Mutating a minibinder against type II secretion system protein H

The target, from a Gemmatimonadaceae bacterium, possibly a single domain of the protein: MAIIGLLTAISAPRASAFLDGIAVQGASSDAFAIFSSARNAAVNGAAQATVEIDTLRVTMTARLKTDTILKRELGRVHDVKLSTSRPSITFSASGMGYGAGNLTLVIRRGRAVDSLFVSRLGRVRH

The starting binder, 65 residues long: DNKEEEQFKKVAYEFYIELKKQREYSGPSKERIRKMMRQFEDFLEEQGASKEEIEDIKKFLDELL

The predicted pose of the binder on its target:
């Protein structure tokens, strides 16, 4: 009984950690796409685009002016949590960040963590 | 042996559920899907799965997808 339970427990923690990593990667890819889409929309539409990060509802929303162009419910889909240095970032028509400077987004599930960085020049990187 | 196979199949099903959720909601590229599948294969190798077992698990996943 105890030996069988031990072997299963050892395998189960590694499987959970692996799946947490896969989920964080998916959420990170979605977040990257939202920042990129907002920036591209700002350039193509010659207008401001804003990405709003809601850490309570665990969502990210991109808007061109007042129109929502993309929304992702990262918490519902990926079971992740979000932390952010700023609640939003706005891209100008030049594609550069407007106002408050850079933004750091941290995406977590279990022990899996990934970070995205948005520079004042509008560049998104890990 | 049989218990290890059952554990790998259980993990494969949980991976399939996660992959299905991402495909249905996020619409990832085929390249990202291939990367996820490779990561799963590497994980199985790290857990001691043989190449034959990995191929059997991949066939199991293909039947679900």
């Amino acid at each position: 009984m105890a030996i069988i339970g031990l072997l299963t427990a050892i395998s189960a923690p590694r499987a959970s950690a692996f799946l947490d990593g896969i989920a964080v990667q998916g959420a990170s890819s979605d977040a990257f796409a939202i920042f990129s889409s907002a920036r591209n929309a700002a350039v193509n539409g010659a207008a401001q685009a804003t990405v709003e990060i809601d850490t309570l509802r665990v969502t990210m929303t991109a808007r061109l002016k007042t129109d929502t162009i993309l929304k992702r419910e990262l918490g519902r889909v990926h079971d992740v949590k979000l932390s952010t240095s700023r609640p939003s970032i706005t891209f100008s028509a030049s594609g550069m960040g407007y106002g408050a400077g850079n933004l750091t987004l941290v995406i977590r599930r279990g022990r899996a963590v990934d970070s995205l960085f948005v520079s004042r020049l509008g560049r998104v990187r890990h | 042996d049989n218990k290890e196979e059952e554990q790998f199949k259980k993990v494969a099903y949980e991976f399939y559920i996660e992959l299905k959720k991402q495909r249905e909601y996020s619409g990832p590229s085929k390249e990202r899907i291939r990367k996820m599948m490779r990561q799963f294969e590497d994980f199985l190798e790290e857990q001691g799965a043989s190449k034959e077992e990995i191929e059997d698990i991949k066939k199991f996943l293909d039947e679900l997808l």

All structures and binding outcomes here were computed, and none came from an assay.

The starting site had a hydrophobic part and a polar part. Binder Val11, Phe15, Phe40 and Phe43, on helices 1 and 2, covered a helical face formed by target Ala15, Phe18 and Ile22, with binder Glu14 against target Leu19. Farther along, binder Lys21, Gln22, Tyr25 and Ser26 met target Asp30 and the stretch from Arg72 to His78.

1. The predicted outcome of Q39Y was a large loss of binding relative to the start. On helix 2, binder Gln39 had lain against target Ile22 and hydrogen-bonded to Gln25. The variant could not be placed reliably on the target, so I could only infer that a rigid ring fitted poorly where a flexible amide had served both nonpolar and polar neighbours.

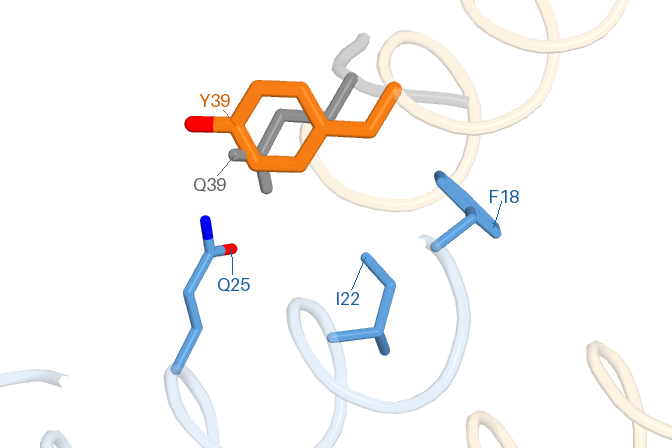
Q39Y near target Phe18, Ile22 and Gln25, with the old side chain gray, the new one orange and target residues blue. Here and below, any dashes link polar atoms that lie close in one sampled model; the discussion ignores those that don't recur across predictions.

2. Against the starting design, F8N likely won on binding. Binder Phe8, on helix 1, had made no lasting contact, whereas Asn8 rested on target Leu6 and Ile10 and hydrogen-bonded to the Ile10 backbone. Binder Glu4, Val11 and Gln47 also picked up target Ala9, Ile10 and Ser11, respectively. The small amide may have let the target's N-terminal segment settle alongside. F8N was carried forward.

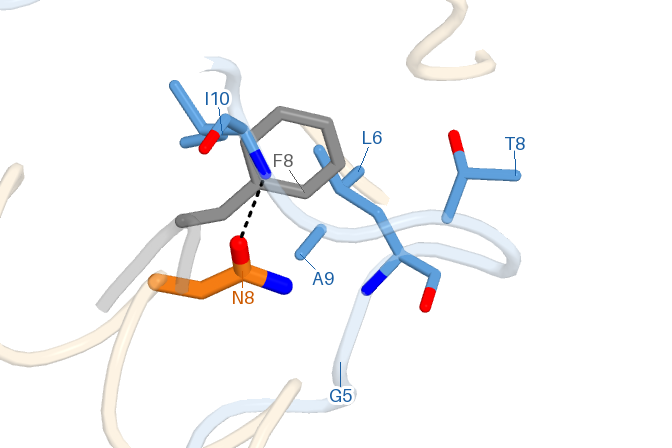
F8N near target Leu6 and Ile10, with the old binder superposed on the new pose.

3. According to the model, Q7K+L44S+A49R likely diminished binding sharply compared with the F8N design. Binder Gln7 had hydrogen-bonded to the backbone of target Ile10; Lys7 engaged target Ser11 instead. Binder Ser44 and Arg49 lost their predecessors' faint contacts, the pose shifted, and Asn8 let go of target Ile10. That disruption was a plausible cause, though no single mutation could be blamed.

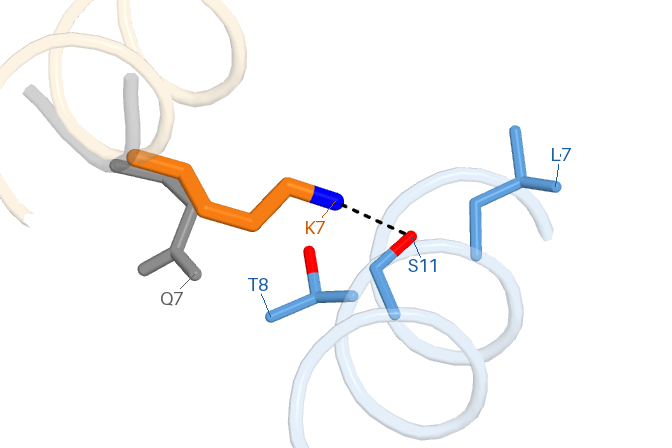
Q7K near target Leu7, Thr8 and Ser11, with the old binder superposed on the new pose.

4. The expected effect of F15L on affinity was strongly detrimental. Binder Phe15 had sat in the middle of helix 1 against target Phe18 and Leu19, and with leucine no convincing complex emerged. Since leucine is also hydrophobic, the position probably needed the size or flat face of the ring.

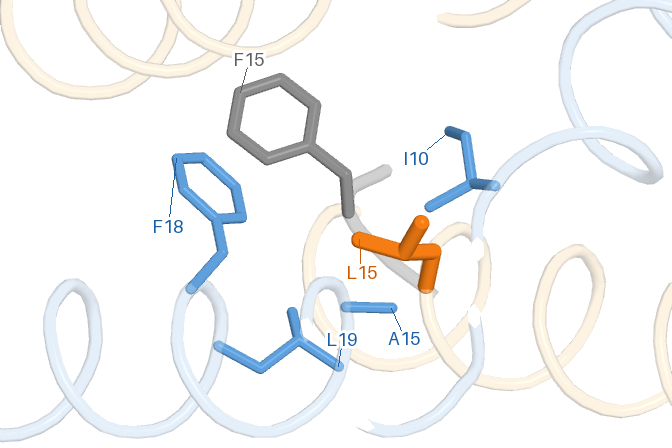
F15L among target Ile10, Ala15, Phe18 and Leu19.

5. With the best design so far as the baseline, N8Q+Q39R+I57F greatly lowered predicted affinity. Binder Gln8 hydrogen-bonded to the target backbone at Leu6 and Thr8 rather than Ile10. Binder Arg39 kept target Ile22 and Gln25 but left Phe18, while Phe57 on binder helix 3 reached target Leu6. The new contacts looked reasonable and did not readily explain so large a drop.

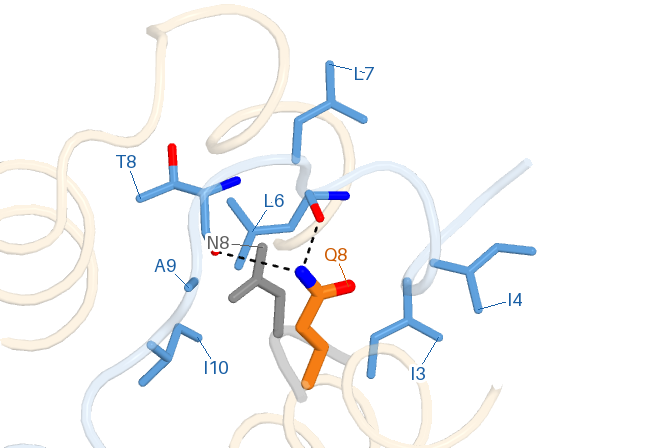
N8Q beside target Leu6, Thr8 and Ile10.

6. E5D+K9R+F40I led to a loss of computed binding. Binder positions 5 and 9 had little or no target contact before or after, and Ile40 touched target Phe18 as binder Phe40 had. Elsewhere, binder Glu14 lost target Leu19, and binder Gln22 lost its hydrogen bond to the backbone of target Ile22. I suspected the missing ring, but F40I was not tested alone.

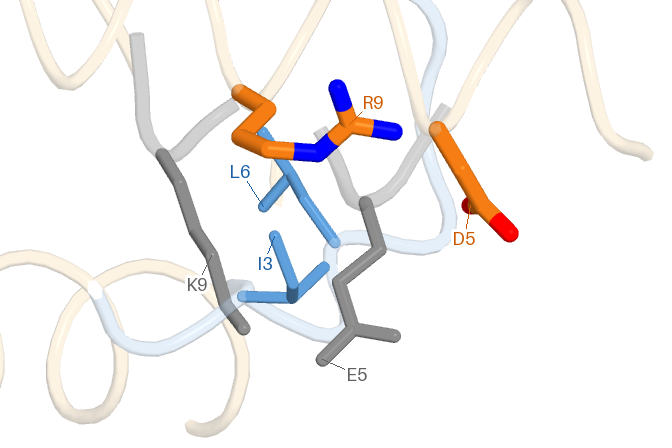
K9R and E5D with target Ile3 and Leu6.

7. Against the best design so far, F40Y likely lost on binding. Either ring on binder helix 2 leaned on target Phe18, so the contacts offered no explanation. One possibility was the cost of partly burying a hydroxyl without a hydrogen-bond partner.

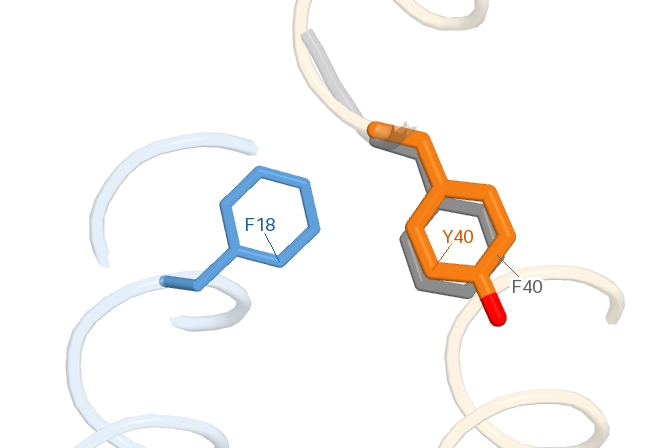
F40Y next to target Phe18.

8. The model indicated that F43I likely weakened binding severely. From helix 2, binder Phe43 had spanned target Ile10, Arg14, Ala15 and Phe18. The isoleucine variant had no dependable bound arrangement, suggesting that a shorter, beta-branched side chain could not cover this broad patch.

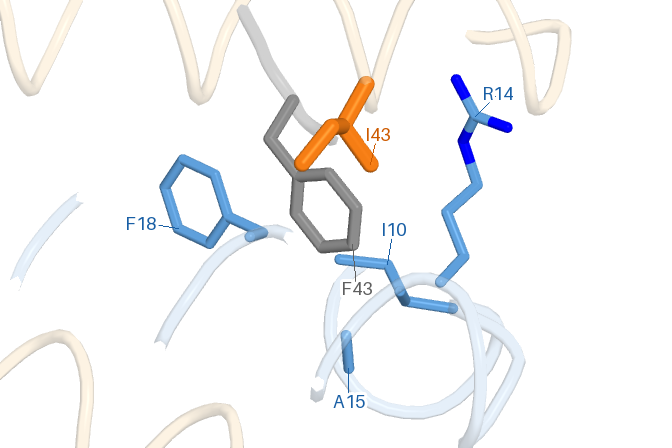
F43I with target Ile10, Arg14, Ala15 and Phe18.

9. The effect of Q22M on modelled affinity was highly unfavorable. Binder Gln22, on helix 1, had hydrogen-bonded to the backbone of target Ile22 and lain against His78, whereas the methionine only grazed target Gly26 and Ser29. Methionine has similar length but no side-chain hydrogen-bond donor, so the amide's polarity probably mattered here.

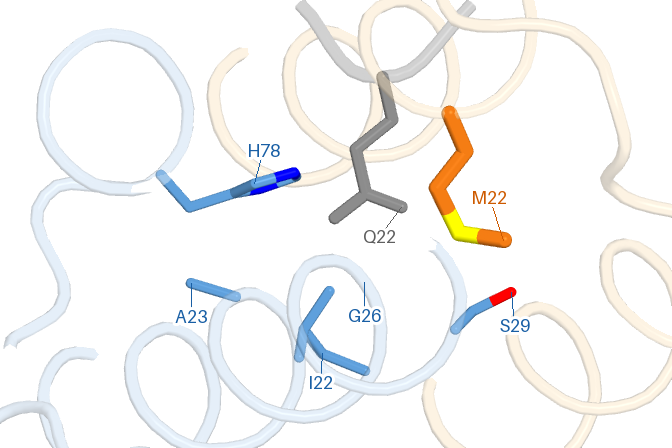
Q22M amid target Ile22, Gly26, Ser29 and His78.

10. Relative to the best design so far, K21Y lowered predicted affinity. Binder Lys21 had formed a salt bridge with target Asp79. The tyrosine instead hydrogen-bonded to target Asp30 and touched Val77 and His78, while neighbouring binder Gln22 lost its hold on target Ile22 and His78. The ring's contacts apparently did not repay those it displaced.

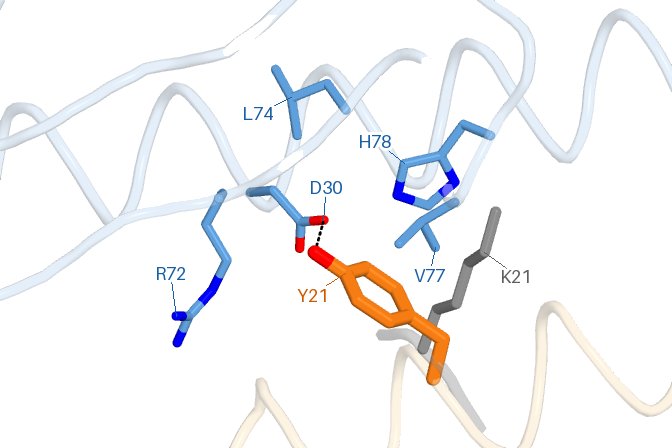
K21Y near target Asp30, Val77 and His78, with the old binder superposed on the new pose.

11. The predicted outcome of Y25F+S26R+Q39A was a large loss of binding. Binder residue 25 moved from target Val77 to Asp30, Ile34, Leu70 and Arg72. Binder Arg26 gave up the serine's hydrogen bond to target Asp30, and binder Ala39 lost the one to target Gln25 along with most of its packing. Binder Gln22 also disengaged. These polar losses may have added up, but their shares could not be separated.

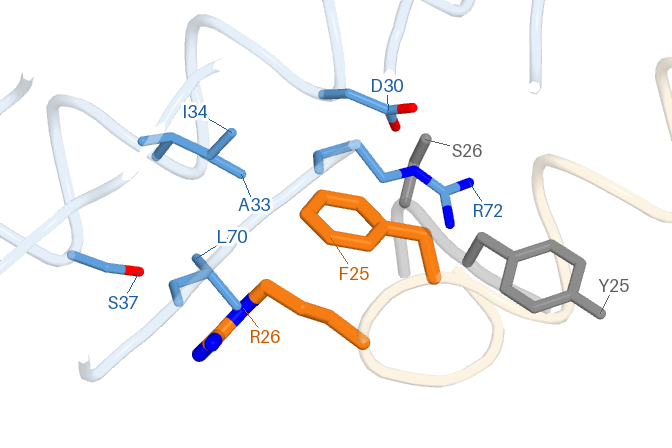
Y25F and S26R near target Asp30, Ala33, Ile34 and Arg72, with the old binder superposed on the new pose.

12. Set against the best design so far, Q7M likely lost on binding. Binder Gln7's hydrogen bond to the backbone of target Ile10 disappeared, and the methionine merely brushed Ile10 and Ala12. Binder Gln47 also lost its bond to target Ser11. An amide seemed better suited to this exposed backbone.

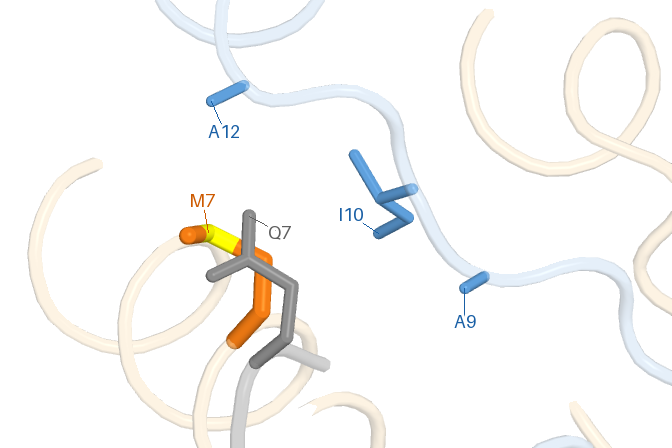
Q7M alongside target Ala9, Ile10 and Ala12.

13. By the model's account, E4Q likely enhanced binding. Binder Glu4, early in helix 1, had touched target Ala9, while Gln4 had no persistent partner. The pose shifted: binder Asn8 and Val11 released target Ile10, and binder Phe15 and Met36 gained target Ile22. Removing the charge may have favored packing on the hydrophobic face, though the contacts did not show how. E4Q was kept alongside F8N.

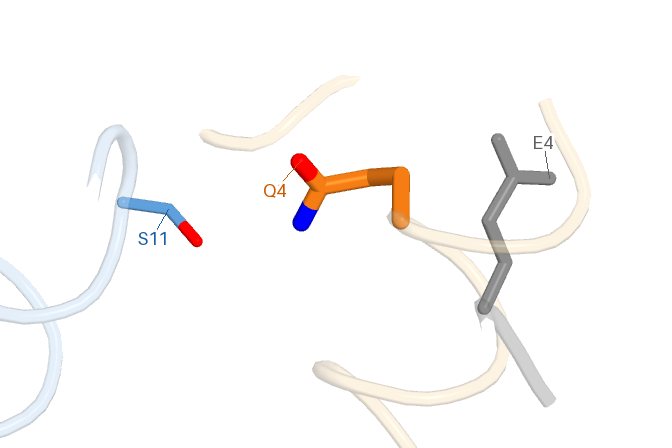
E4Q near target Ser11, with the old binder superposed on the new pose.

14. The expected effect of E18M+Y25E+F43Y on affinity was beneficial. Binder Glu18 had touched target Ala23, and the methionine extended that packing to Leu19 and Ile22. Binder Glu25 kept the tyrosine's contacts with target Arg72, Glu73 and Val77 and added a salt bridge to Arg76. Binder Tyr43 retained the same partners, while Val11 moved onto target Phe18 and Leu19. Hydrophobic coverage and charge pairing could both have contributed. All three mutations joined the best design so far.

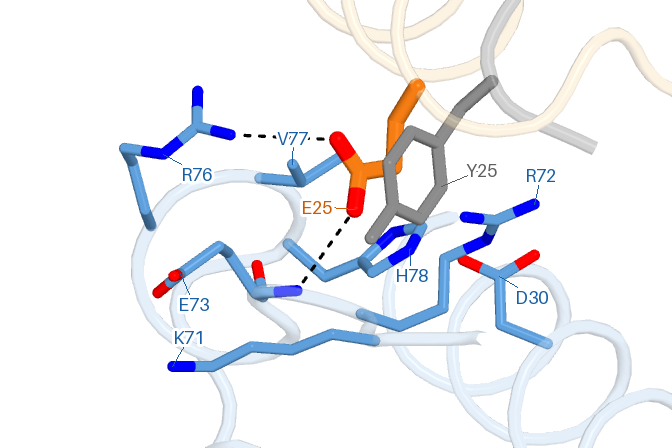
Y25E with target Arg72, Glu73, Arg76 and Val77.

15. From that baseline, F15V+R32V+Y43F lowered computed affinity substantially. Binder Phe15 had pressed on target Phe18 and Ile22, but the valine scarcely reached Phe18 and Leu19. Binder Val32 nearly lost target Ser29, while the restored binder Phe43 kept the tyrosine's contacts. Given F15L, ring loss at position 15 was my leading suspect, although it was not isolated here.

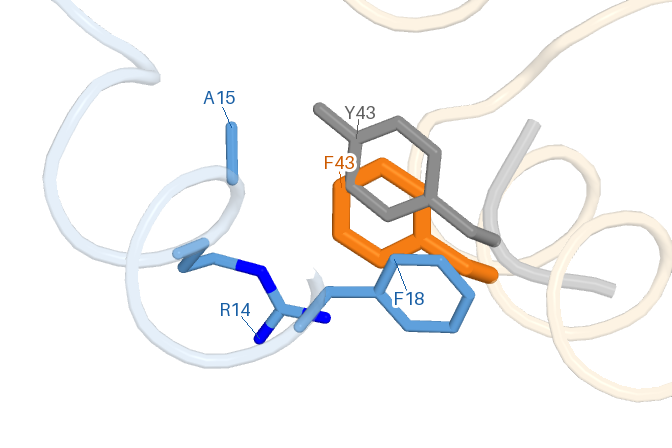
Y43F beside target Arg14, Ala15 and Phe18.

16. E25I resulted in a large loss of predicted binding. Binder Ile25 still lay against target Arg72 and Val77, with a backbone hydrogen bond to Arg72, but the Arg76 salt bridge and the bond to the Glu73 backbone were gone. This suggested that packing alone could not replace the carboxylate's polar interactions.

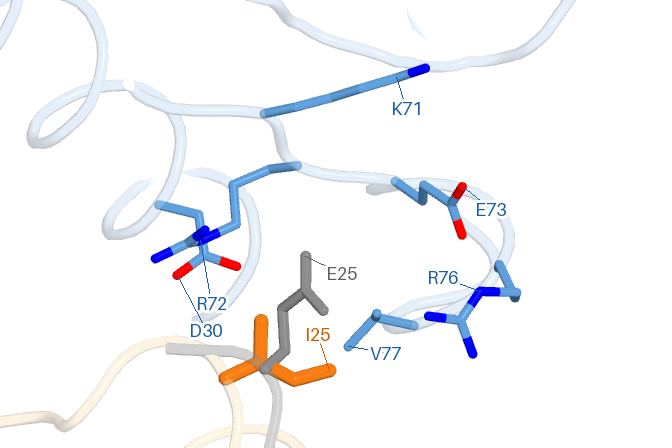
E25I among target Arg72, Glu73, Arg76 and Val77.

17. Against the best design so far, R32H+K35M+F40D likely lost heavily on binding. On helix 2, binder Arg32 had contacted target Ser29, binder Lys35 had skimmed target Gln25, and binder Phe40 had met target Phe18. The variant yielded no trustworthy pose. A charge beside that hydrophobic face was a plausible cause, but the other mutations could have contributed.

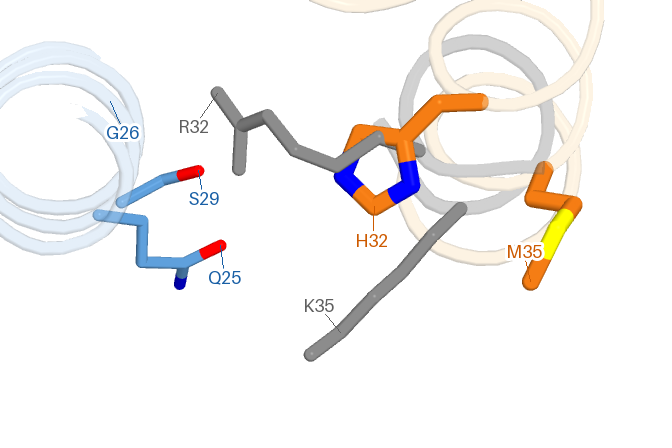
R32H and K35M near target Gln25, Gly26 and Ser29, with the variant superposed on the earlier design's pose.

The best design overall was variant 14, carrying E4Q+F8N+E18M+Y25E+F43Y. It had a confidently modelled interface and was predicted to bind far better than the start.

Its sequence: DNKQEEQNKKVAYEFYIMLKKQREESGPSKERIRKMMRQFEDYLEEQGASKEEIEDIKKFLDELL

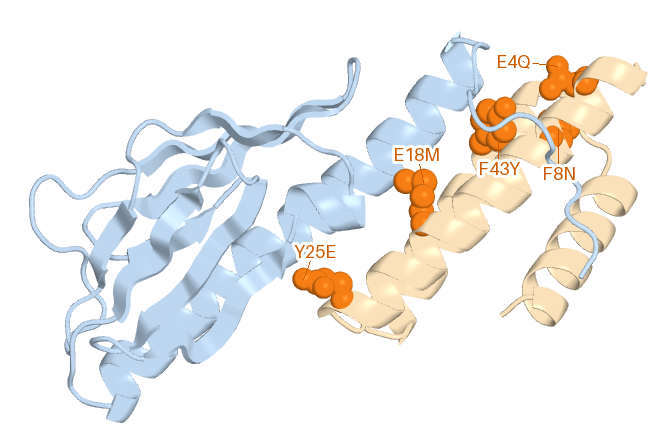
The final complex, with the target pale blue, the binder pale orange and side chains that differ from the start as orange spheres.

The predictions favored an aromatic cluster around target Phe18: phenylalanine at binder positions 15 and 40, and tyrosine or phenylalanine at 43. Binder Val11, Met18 and Met36 extended that hydrophobic surface over target Leu19, Ile22 and Ala23. Beyond it, they favored polar side chains, with binder Glu25 facing target Arg76, binder Ser26 facing target Asp30, binder Gln22 against target His78 and binder Gln39 bonding to target Gln25. Near the binder's N terminus they preferred the neutral amides Gln4, Gln7 and Asn8, although none held a steady contact in the final complex.

The changes to avoid were replacing the central rings with smaller side chains, adding a hydroxyl at binder position 40, putting tyrosine at 21 or 39, and making 7, 22 or 25 nonpolar. New contacts alone were a poor guide, since several variants gained them and were still predicted to bind less well.